Side-chain swaps in a minibinder against an NAD(P)-binding domain protein

The target was an NAD(P)-binding domain-containing protein from Bacilli, or possibly one domain of it: MYNKILVLGAAGQIGRILTKDLLEQTDSDLVLFGRNITDRLSIQNDRVELVNGDFSDEKTLEKAIQDVDLVFVNAMNRAQDIQVIAKVLESKPGIKMLGASMAGLHDDVPKALEEFAQQNLPSSYIEGEKESAQIIEDSNIDYTLLHLTWLYDDPSNTSYELVPTPEILKDAQVTREAVGQAVIDIITDEDQNKYKRKGFGVGEPNTHYDKPSFY

The starting design was a 68-residue minibinder: MPKATIDLEKSRGDLYWASYEDDSGDHEARAFYDTESGDQYFTDAATGEEVEVSDAILERAQELIDAL

The two are predicted to dock like this:
Amino acid sequence: MYNKILVLGAAGQIGRILTKDLLEQTDSDLVLFGRNITDRLSIQNDRVELVNGDFSDEKTLEKAIQDVDLVFVNAMNRAQDIQVIAKVLESKPGIKMLGASMAGLHDDVPKALEEFAQQNLPSSYIEGEKESAQIIEDSNIDYTLLHLTWLYDDPSNTSYELVPTPEILKDAQVTREAVGQAVIDIITDEDQNKYKRKGFGVGEPNTHYDKPSFY
Amino acid sequence: MPKATIDLEKSRGDLYWASYEDDSGDHEARAFYDTESGDQYFTDAATGEEVEVSDAILERAQELIDAL
Repeated sequence: MYNKILVLGAAGQIGRILTKDLLEQTDSDLVLFGRNITDRLSIQNDRVELVNGDFSDEKTLEKAIQDVDLVFVNAMNRAQDIQVIAKVLESKPGIKMLGASMAGLHDDVPKALEEFAQQNLPSSYIEGEKESAQIIEDSNIDYTLLHLTWLYDDPSNTSYELVPTPEILKDAQVTREAVGQAVIDIITDEDQNKYKRKGFGVGEPNTHYDKPSFY
Repeated sequence: MPKATIDLEKSRGDLYWASYEDDSGDHEARAFYDTESGDQYFTDAATGEEVEVSDAILERAQELIDAL
């Protein structure tokens, strides 16, 4: 389906999980991009290229994205970085963008979870995530935004559901492993039109709590 | 080496309680570590204001988080 995938922020926890899943569950070649990526990842694989770079480094990004079919953006907290990424993607028609965004940006979470996020996340982080999503949504990019709820780790739990934005995502948590599997399932789906220019809340089914259970 | 500590009993998931010392004195902060970007955000516990900390404090906090 997608022959060459660029992972931006590849040394992040979801990026590491996704890389493993892509190598095991697809035939795609991978470009792993991030700050000090060669120091932070020890992957030795003929299908993998490591590229040291900063998201704001337009020239390095333009080189890394050559022949790429899909870009996974693992971090959307810095709107200035997303502006550069969007500029590059708009200049190269036909590239799919899949972004790890946050839940709650479209009045699409229960009040208790919105309040929990406001109380515990820095306002500058939330504003950066919100501006980043807006930049992508206003672009002509073929995007899919995954609006993630609170993340934790459990290798034995890949359960997830997708809730189309702006429907309310009632789930309070999801594993990074489940997010990785959701990305794989989207990438390998025979019907890509389901995801074109859409947002989805991503959560672990039946976690309808007022806050993540691990907080 | 800059002085910083993480209070494990007050820290959960990506939210940490940090104590650190800089040229202006001793501070306590709620720290959010965005594991996907690697960025750390500090909110001063006494004022409730977001603060920027030195690169030395960021590196020390990262060492402590990585050791958890």

The site combined a stretch of the target from Asn120 to Tyr125, a polar patch around Gln13, Asn74, Asn77, Arg78 and Arg176, and the aromatic rings of Trp150 and Tyr215. The binder met it with four strands and their neighbouring loops. All structures and outcomes here were computed, and none was measured experimentally. Each variant was built on the best design so far, the baseline, and compared with it.

1. Binder Leu15 went to Phe and Glu50 to Asp. The leucine had rested against target Asn120, Trp150 and Tyr215, while the glutamate lay on Pro122 and hydrogen bonded to Ser123 and Ser124. Owing to these swaps, the complex was predicted to weaken greatly. No reliable pose emerged. A bulkier ring and a shorter acid may have been hard to accommodate together in this background, although that did not rule out either residue.

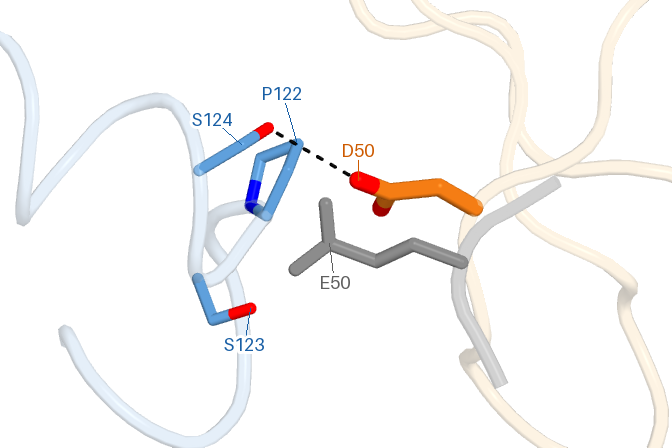
Binder Glu50 to Asp, with the old side chain gray, the new one orange, and target Pro122, Ser123 and Ser124 blue. Dashes in these pictures mark polar contacts in a single prediction; the discussion ignores those that don't recur across predictions.

2. Binder Leu15, beside target Trp150 and Tyr215, went to Ile, and Tyr41 went to Met. The tyrosine had hydrogen bonded to target Asn77 and leaned on Pro122 and Tyr125. This variant was predicted to bind far less tightly than the baseline, and it could not be placed with confidence. Methionine lacks both ring and hydroxyl, and isoleucine branches closer to the backbone, so either could have spoiled the fit.

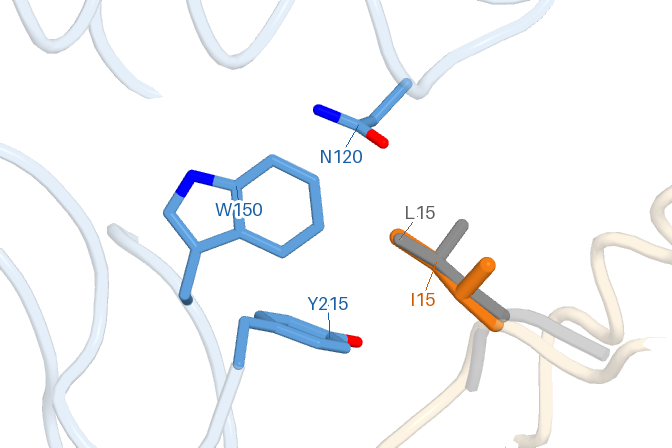
Binder Leu15 to Ile, beside target Asn120, Trp150 and Tyr215.

3. Binder Glu36 went to Asp and Glu50 to Lys. Glu36 had hydrogen bonded to target Asn74 and the backbone of Gln13 and Ile14 while forming a salt bridge with Arg176; Glu50 had held the target's two serines. Given these swaps, predicted binding dropped. The model settled on no clear pose. Aspartate may have been too short to reach all of Glu36's partners, and lysine could not accept hydrogen bonds as the acid had.

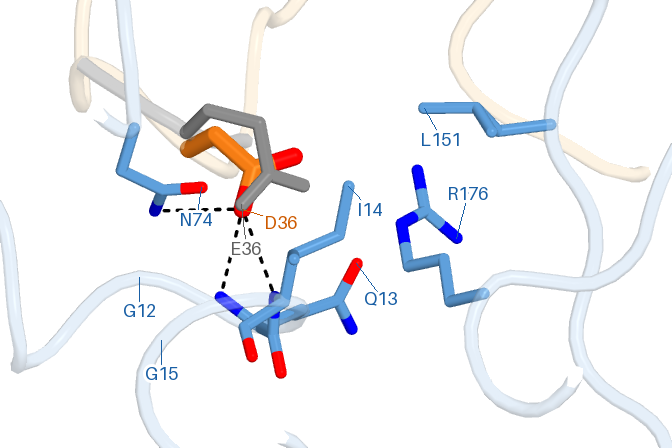
Binder Glu36 to Asp, among target Gly12 to Gly15, Asn74, Leu151 and Arg176.

4. Binder Phe32 went to Tyr and Glu50 to Arg. The phenylalanine had nestled against target Leu121, Pro122 and Tyr125, near the serines held by the glutamate. The pair made the binder a much worse predicted partner, with no dependable placement. A hydroxyl on a greasy patch and a reversed charge by the serines were both plausible costs.

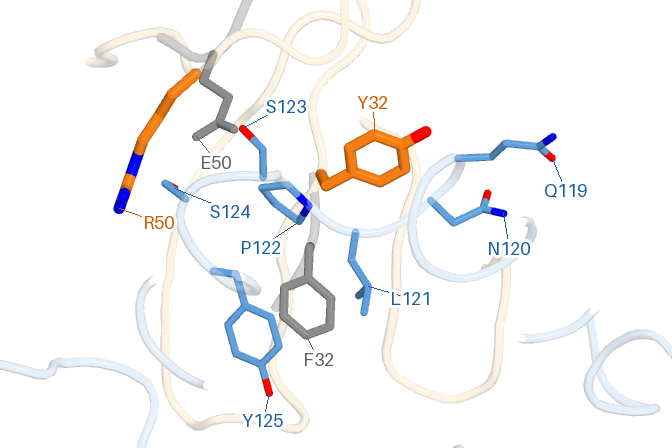
Binder Glu50 to Arg and Phe32 to Tyr, laid onto the earlier pose beside target Gln119 to Tyr125.

5. Binder Phe32, on that same hydrophobic patch, went to Tyr again, now with Asp39 to Tyr. The aspartate had hydrogen bonded to target Asn77 and paired with Arg78. With these changes the modelled complex weakened sharply, and its geometry was uncertain. Removing the arginine's charge partner probably hurt, though its share could not be separated from that of the new hydroxyl at 32.

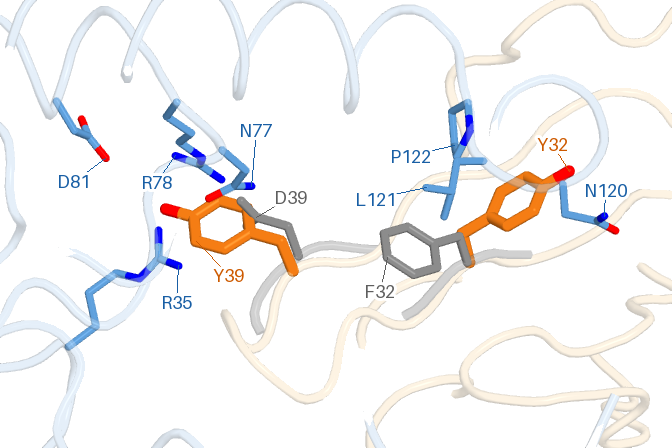
Binder Phe32 to Tyr and Asp39 to Tyr, laid onto the earlier pose near target Asn77, Arg78, Leu121 and Pro122.

6. Binder Arg12 and Tyr41 both went to Lys. The arginine had lain against target Tyr215, and the tyrosine had spanned Asn77, Pro122 and Tyr125. The variant was expected to bind less tightly than the baseline. The binder shifted: Lys12 met target Tyr152 and Phe214, while Lys41 touched Leu121 and Pro122 and hydrogen bonded to the backbone of Gln118, Gln119 and Leu121. Binder Asp34 and Thr35 lost their packing against target Tyr125 and Gln13, and the new contacts apparently did not make up for the old arrangement.

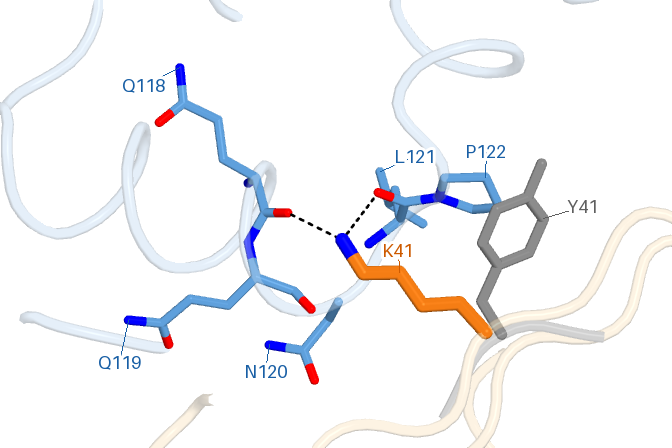
Binder Tyr41 to Lys, with the old binder laid onto the new pose beside target Gln118 to Pro122.

7. Binder Asp39 went to Asn and Glu50 to Met, neutralising the acids that had faced target Arg78 and the serines. Computed binding fell steeply, leaving no trustworthy pose. Asparagine cannot form a salt bridge and methionine is a poor hydrogen bond partner, so both polar attachments probably suffered.

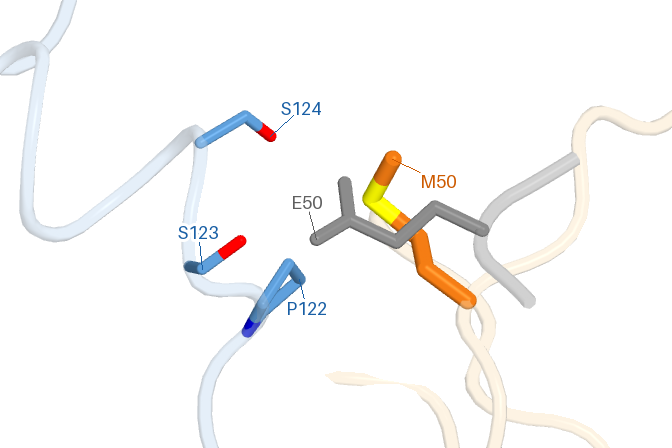
Binder Glu50 to Met, beside target Pro122, Ser123 and Ser124.

8. Binder Leu15 and Phe32 both went to Val. They had covered the target surfaces around Tyr215 and Leu121, respectively. The swaps made the design bind much worse in the prediction, and its position on the target was unresolved. Valine suits a strand, but it was probably too short to fill one or both spaces.

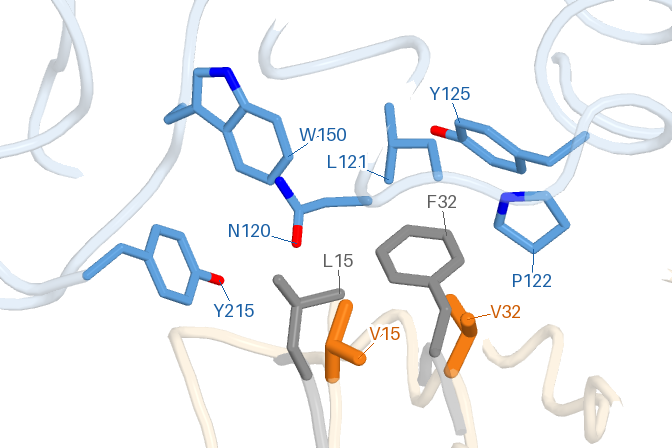
Binder Leu15 to Val and Phe32 to Val, laid onto the earlier pose near target Asn120 to Pro122, Tyr125, Trp150 and Tyr215.

9. Binder Leu15 went to Phe, Trp17 to Asp and Glu50 to Asp. Leu15 had touched target Asn120, Trp150 and Tyr215, and Glu50 had engaged Pro122 and the serines; Trp17, on the second strand, had no lasting target contact. Owing to the three swaps, the predicted complex strengthened, and this became the baseline. Phe15 lay against target Asn120 and Tyr215, and Asp50 kept hydrogen bonds to both serines. Binder Thr43 reached target Pro122, while binder Asp14 lost its backbone bond to Tyr215. Only Trp17 to Asp distinguished this design from variant 1, so it made the difference in this combination. Asp17 had no steady contact either, which suggested an indirect effect, perhaps on the binder's own sheet.

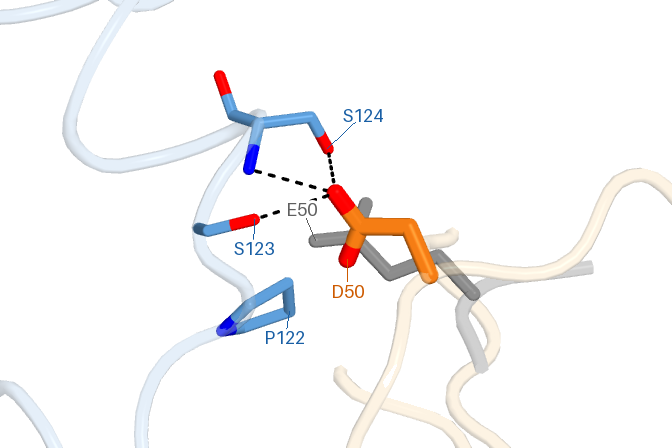
Binder Glu50 to Asp, with target Pro122, Ser123 and Ser124.

10. Binder Phe15, against target Asn120 and Tyr215, went to Ala, and Asp39, the partner of target Asn77 and Arg78, went to Phe. The variant was predicted to hold less tightly than the new baseline. Ala15 fell out of steady contact, and Phe39 merely rested on Arg78. The links from binder Asp14 to target Arg176 and from binder Arg30 to target Asn120 also disappeared. Lost packing and lost charge pairing could both have contributed.

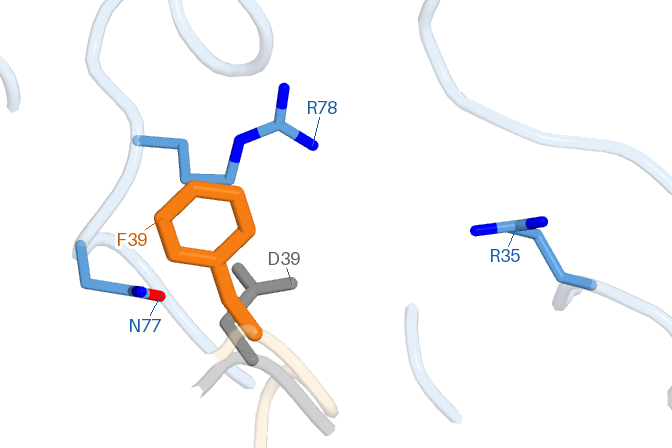
Binder Asp39 to Phe, near target Arg35, Asn77 and Arg78.

11. Binder Thr35 went to Gln, Asp39 to Val and Tyr41 to Leu. The threonine had touched target Gln13; the other two had shared Asn77, with Asp39 also holding Arg78 and Tyr41 covering Pro122 and Tyr125. Given these swaps, modelled binding dropped heavily. No convincing pose remained, plausibly because neither aliphatic side chain could supply the polar bonds from the binder's fourth strand.

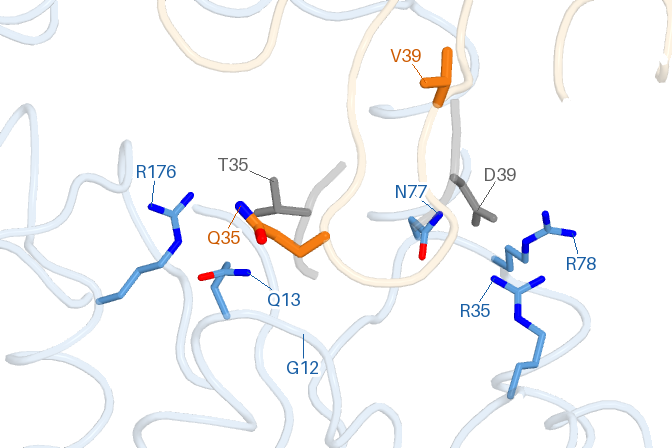
Binder Thr35 to Gln and Asp39 to Val, laid onto the earlier pose near target Gln13, Asn77, Arg78 and Arg176.

12. Binder Gly13 went to Pro and Ala31 to Ile. The loop glycine had only grazed target Tyr215, and the alanine, on the third strand, had no persistent contact. The pair made the design a better predicted binder, and both were carried forward. Pro13 lay against Tyr215 and made a backbone hydrogen bond to it, while Ile31 stayed out of the interface. Binder Arg12 replaced Arg30 in bonding to target Asn120, and binder Asp14 lost its salt bridge to Arg176. Proline may have stiffened the loop in a useful shape and isoleucine may have steadied the strand, but neither was tested alone.

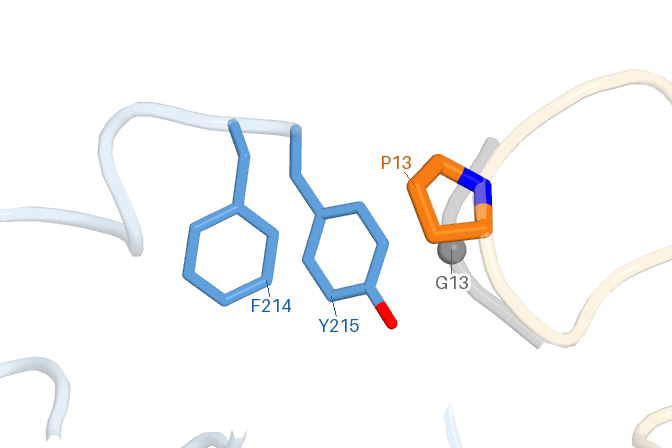
Binder Gly13 to Pro, beside target Phe214 and Tyr215.

13. Binder Arg30 went to Lys, Ser37 to Gly and Asp50 to Asn. Arg30 had brushed target Asn120, Ser37 had hydrogen bonded to Asn77, and Asp50 had bonded to the side chains and backbone of Ser123 and Ser124. With these swaps the computed complex weakened greatly. Lys30 lost touch, Gly37 only skimmed target Ala75 and Asn77, and Asn50 held the serine side chains but not their backbone. An acid probably suits that backbone at the start of a helix, and glycine may have loosened its loop. Gains elsewhere, including binder Asp14's salt bridge, did not compensate.

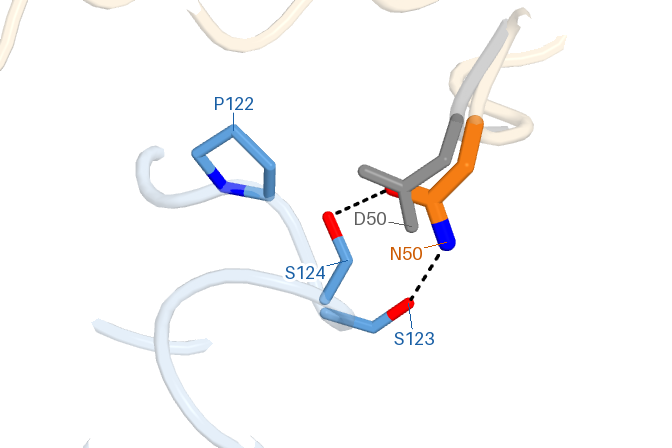
Binder Asp50 to Asn, beside target Pro122, Ser123 and Ser124.

14. Binder Phe15 went to Glu and Phe32 to Tyr. The first ring had covered target Asn120 and Tyr215, the second Leu121, Pro122 and Tyr125. The variant was computed to bind less tightly than the baseline. Tyr32 kept the same neighbours, but Glu15 scarcely reached Asn120 and left Tyr215. Binder Pro13 gained target Phe214, and binder Asp14 regained Arg176. Lost packing at 15 seemed the likelier cost, though a penalty from the hydroxyl remained possible.

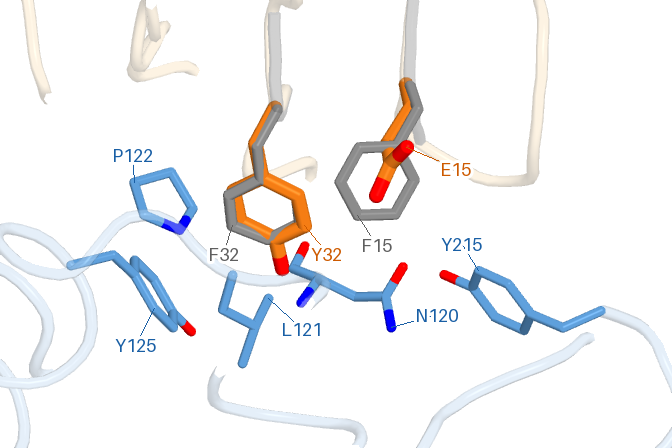
Binder Phe32 to Tyr and Phe15 to Glu, with target Asn120, Leu121, Pro122, Tyr125 and Tyr215.

15. Binder Arg12 went to Ala and Gln40 to Leu. The arginine had hydrogen bonded to target Asn120 and lain along Tyr215; the glutamine, on the fourth strand, had no regular target partner. Predicted binding rose, and the variant became the baseline. Ala12 still touched Tyr215 and binder Arg30 resumed the bond to Asn120, although binder Thr35 lost a hydrogen bond to target Gln13. Leu40 remained outside the interface. The contacts did not clearly explain the gain; less crowding near Asn120 or a steadier sheet might have.

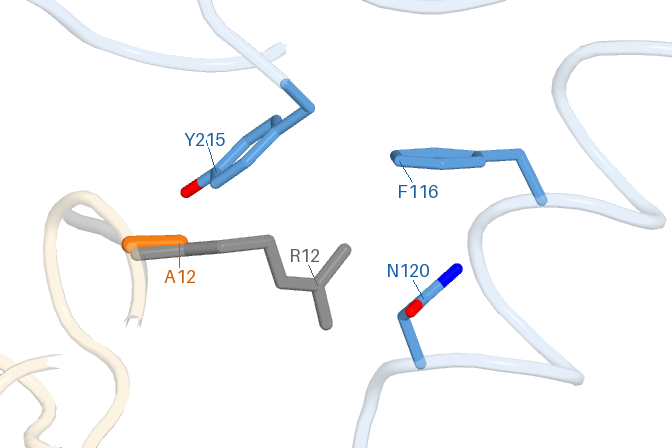
Binder Arg12 to Ala, near target Phe116, Asn120 and Tyr215.

16. Binder Phe15, on target Asn120 and Tyr215, went to Tyr, and Asp34 went to Met. The aspartate had sat against target Tyr125, close to the like charge of Glu129. Together the swaps made predicted binding far worse. Met34 touched target Pro122 and Tyr125, and binder Thr35 and Asp39 added contacts, but Tyr15 had no steady partner and binder Ala12 came away from target Tyr215. The extra hydroxyl may have unseated that edge, outweighing any relief of charge repulsion, though the methionine could have shared the blame.

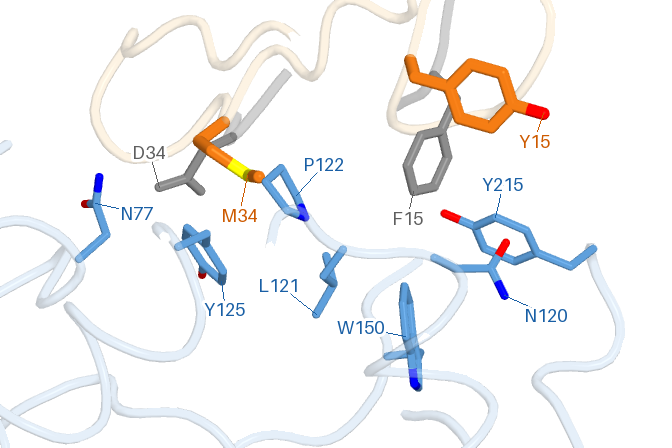
Binder Asp34 to Met and Phe15 to Tyr, near target Asn120, Pro122, Tyr125, Trp150 and Tyr215.

The best design was variant 15: MPKATIDLEKSAPDFYDASYEDDSGDHEARIFYDTESGDLYFTDAATGEDVEVSDAILERAQELIDAL

It carried Arg12 to Ala, Gly13 to Pro, Leu15 to Phe, Trp17 to Asp, Ala31 to Ile, Gln40 to Leu and Glu50 to Asp. It was predicted to bind far better than the start, with a confidently modelled interface in which binder Asp14 again paired with target Arg176.

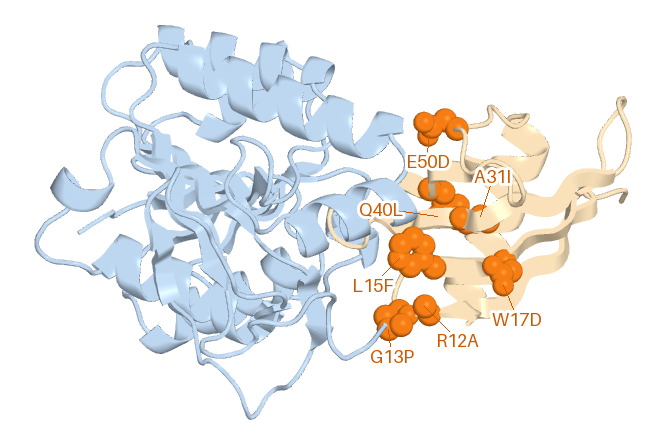
The whole final complex, with the target pale blue, the binder pale orange and the side chains that differ from the start as orange spheres.

The predictions favored a binder that laid rings on the target's hydrophobic surfaces and surrounded them with acids. Binder Phe32 and Tyr41 covered the patch formed by target Leu121, Pro122 and Tyr125, with the tyrosine also bonding to Asn77. Binder Ala12, Pro13 and Phe15 gathered around target Tyr215. Among the binder's acids, Glu36 reached target Asn74, Arg176 and the backbone of Gln13 and Ile14; Asp39 paired with target Arg78 and joined binder Ser37 at Asn77; and Asp50 held target Ser123 and Ser124. Every improvement also included a strand swap outside the interface, at binder position 17, 31 or 40.

Since swaps always came in groups, the warnings apply to combinations. The predictions disfavored those that removed the acid at binder position 39 or 50, shortened Glu36, replaced Phe32 or Tyr41, or put a small, beta-branched, charged or hydroxyl-bearing side chain at 15.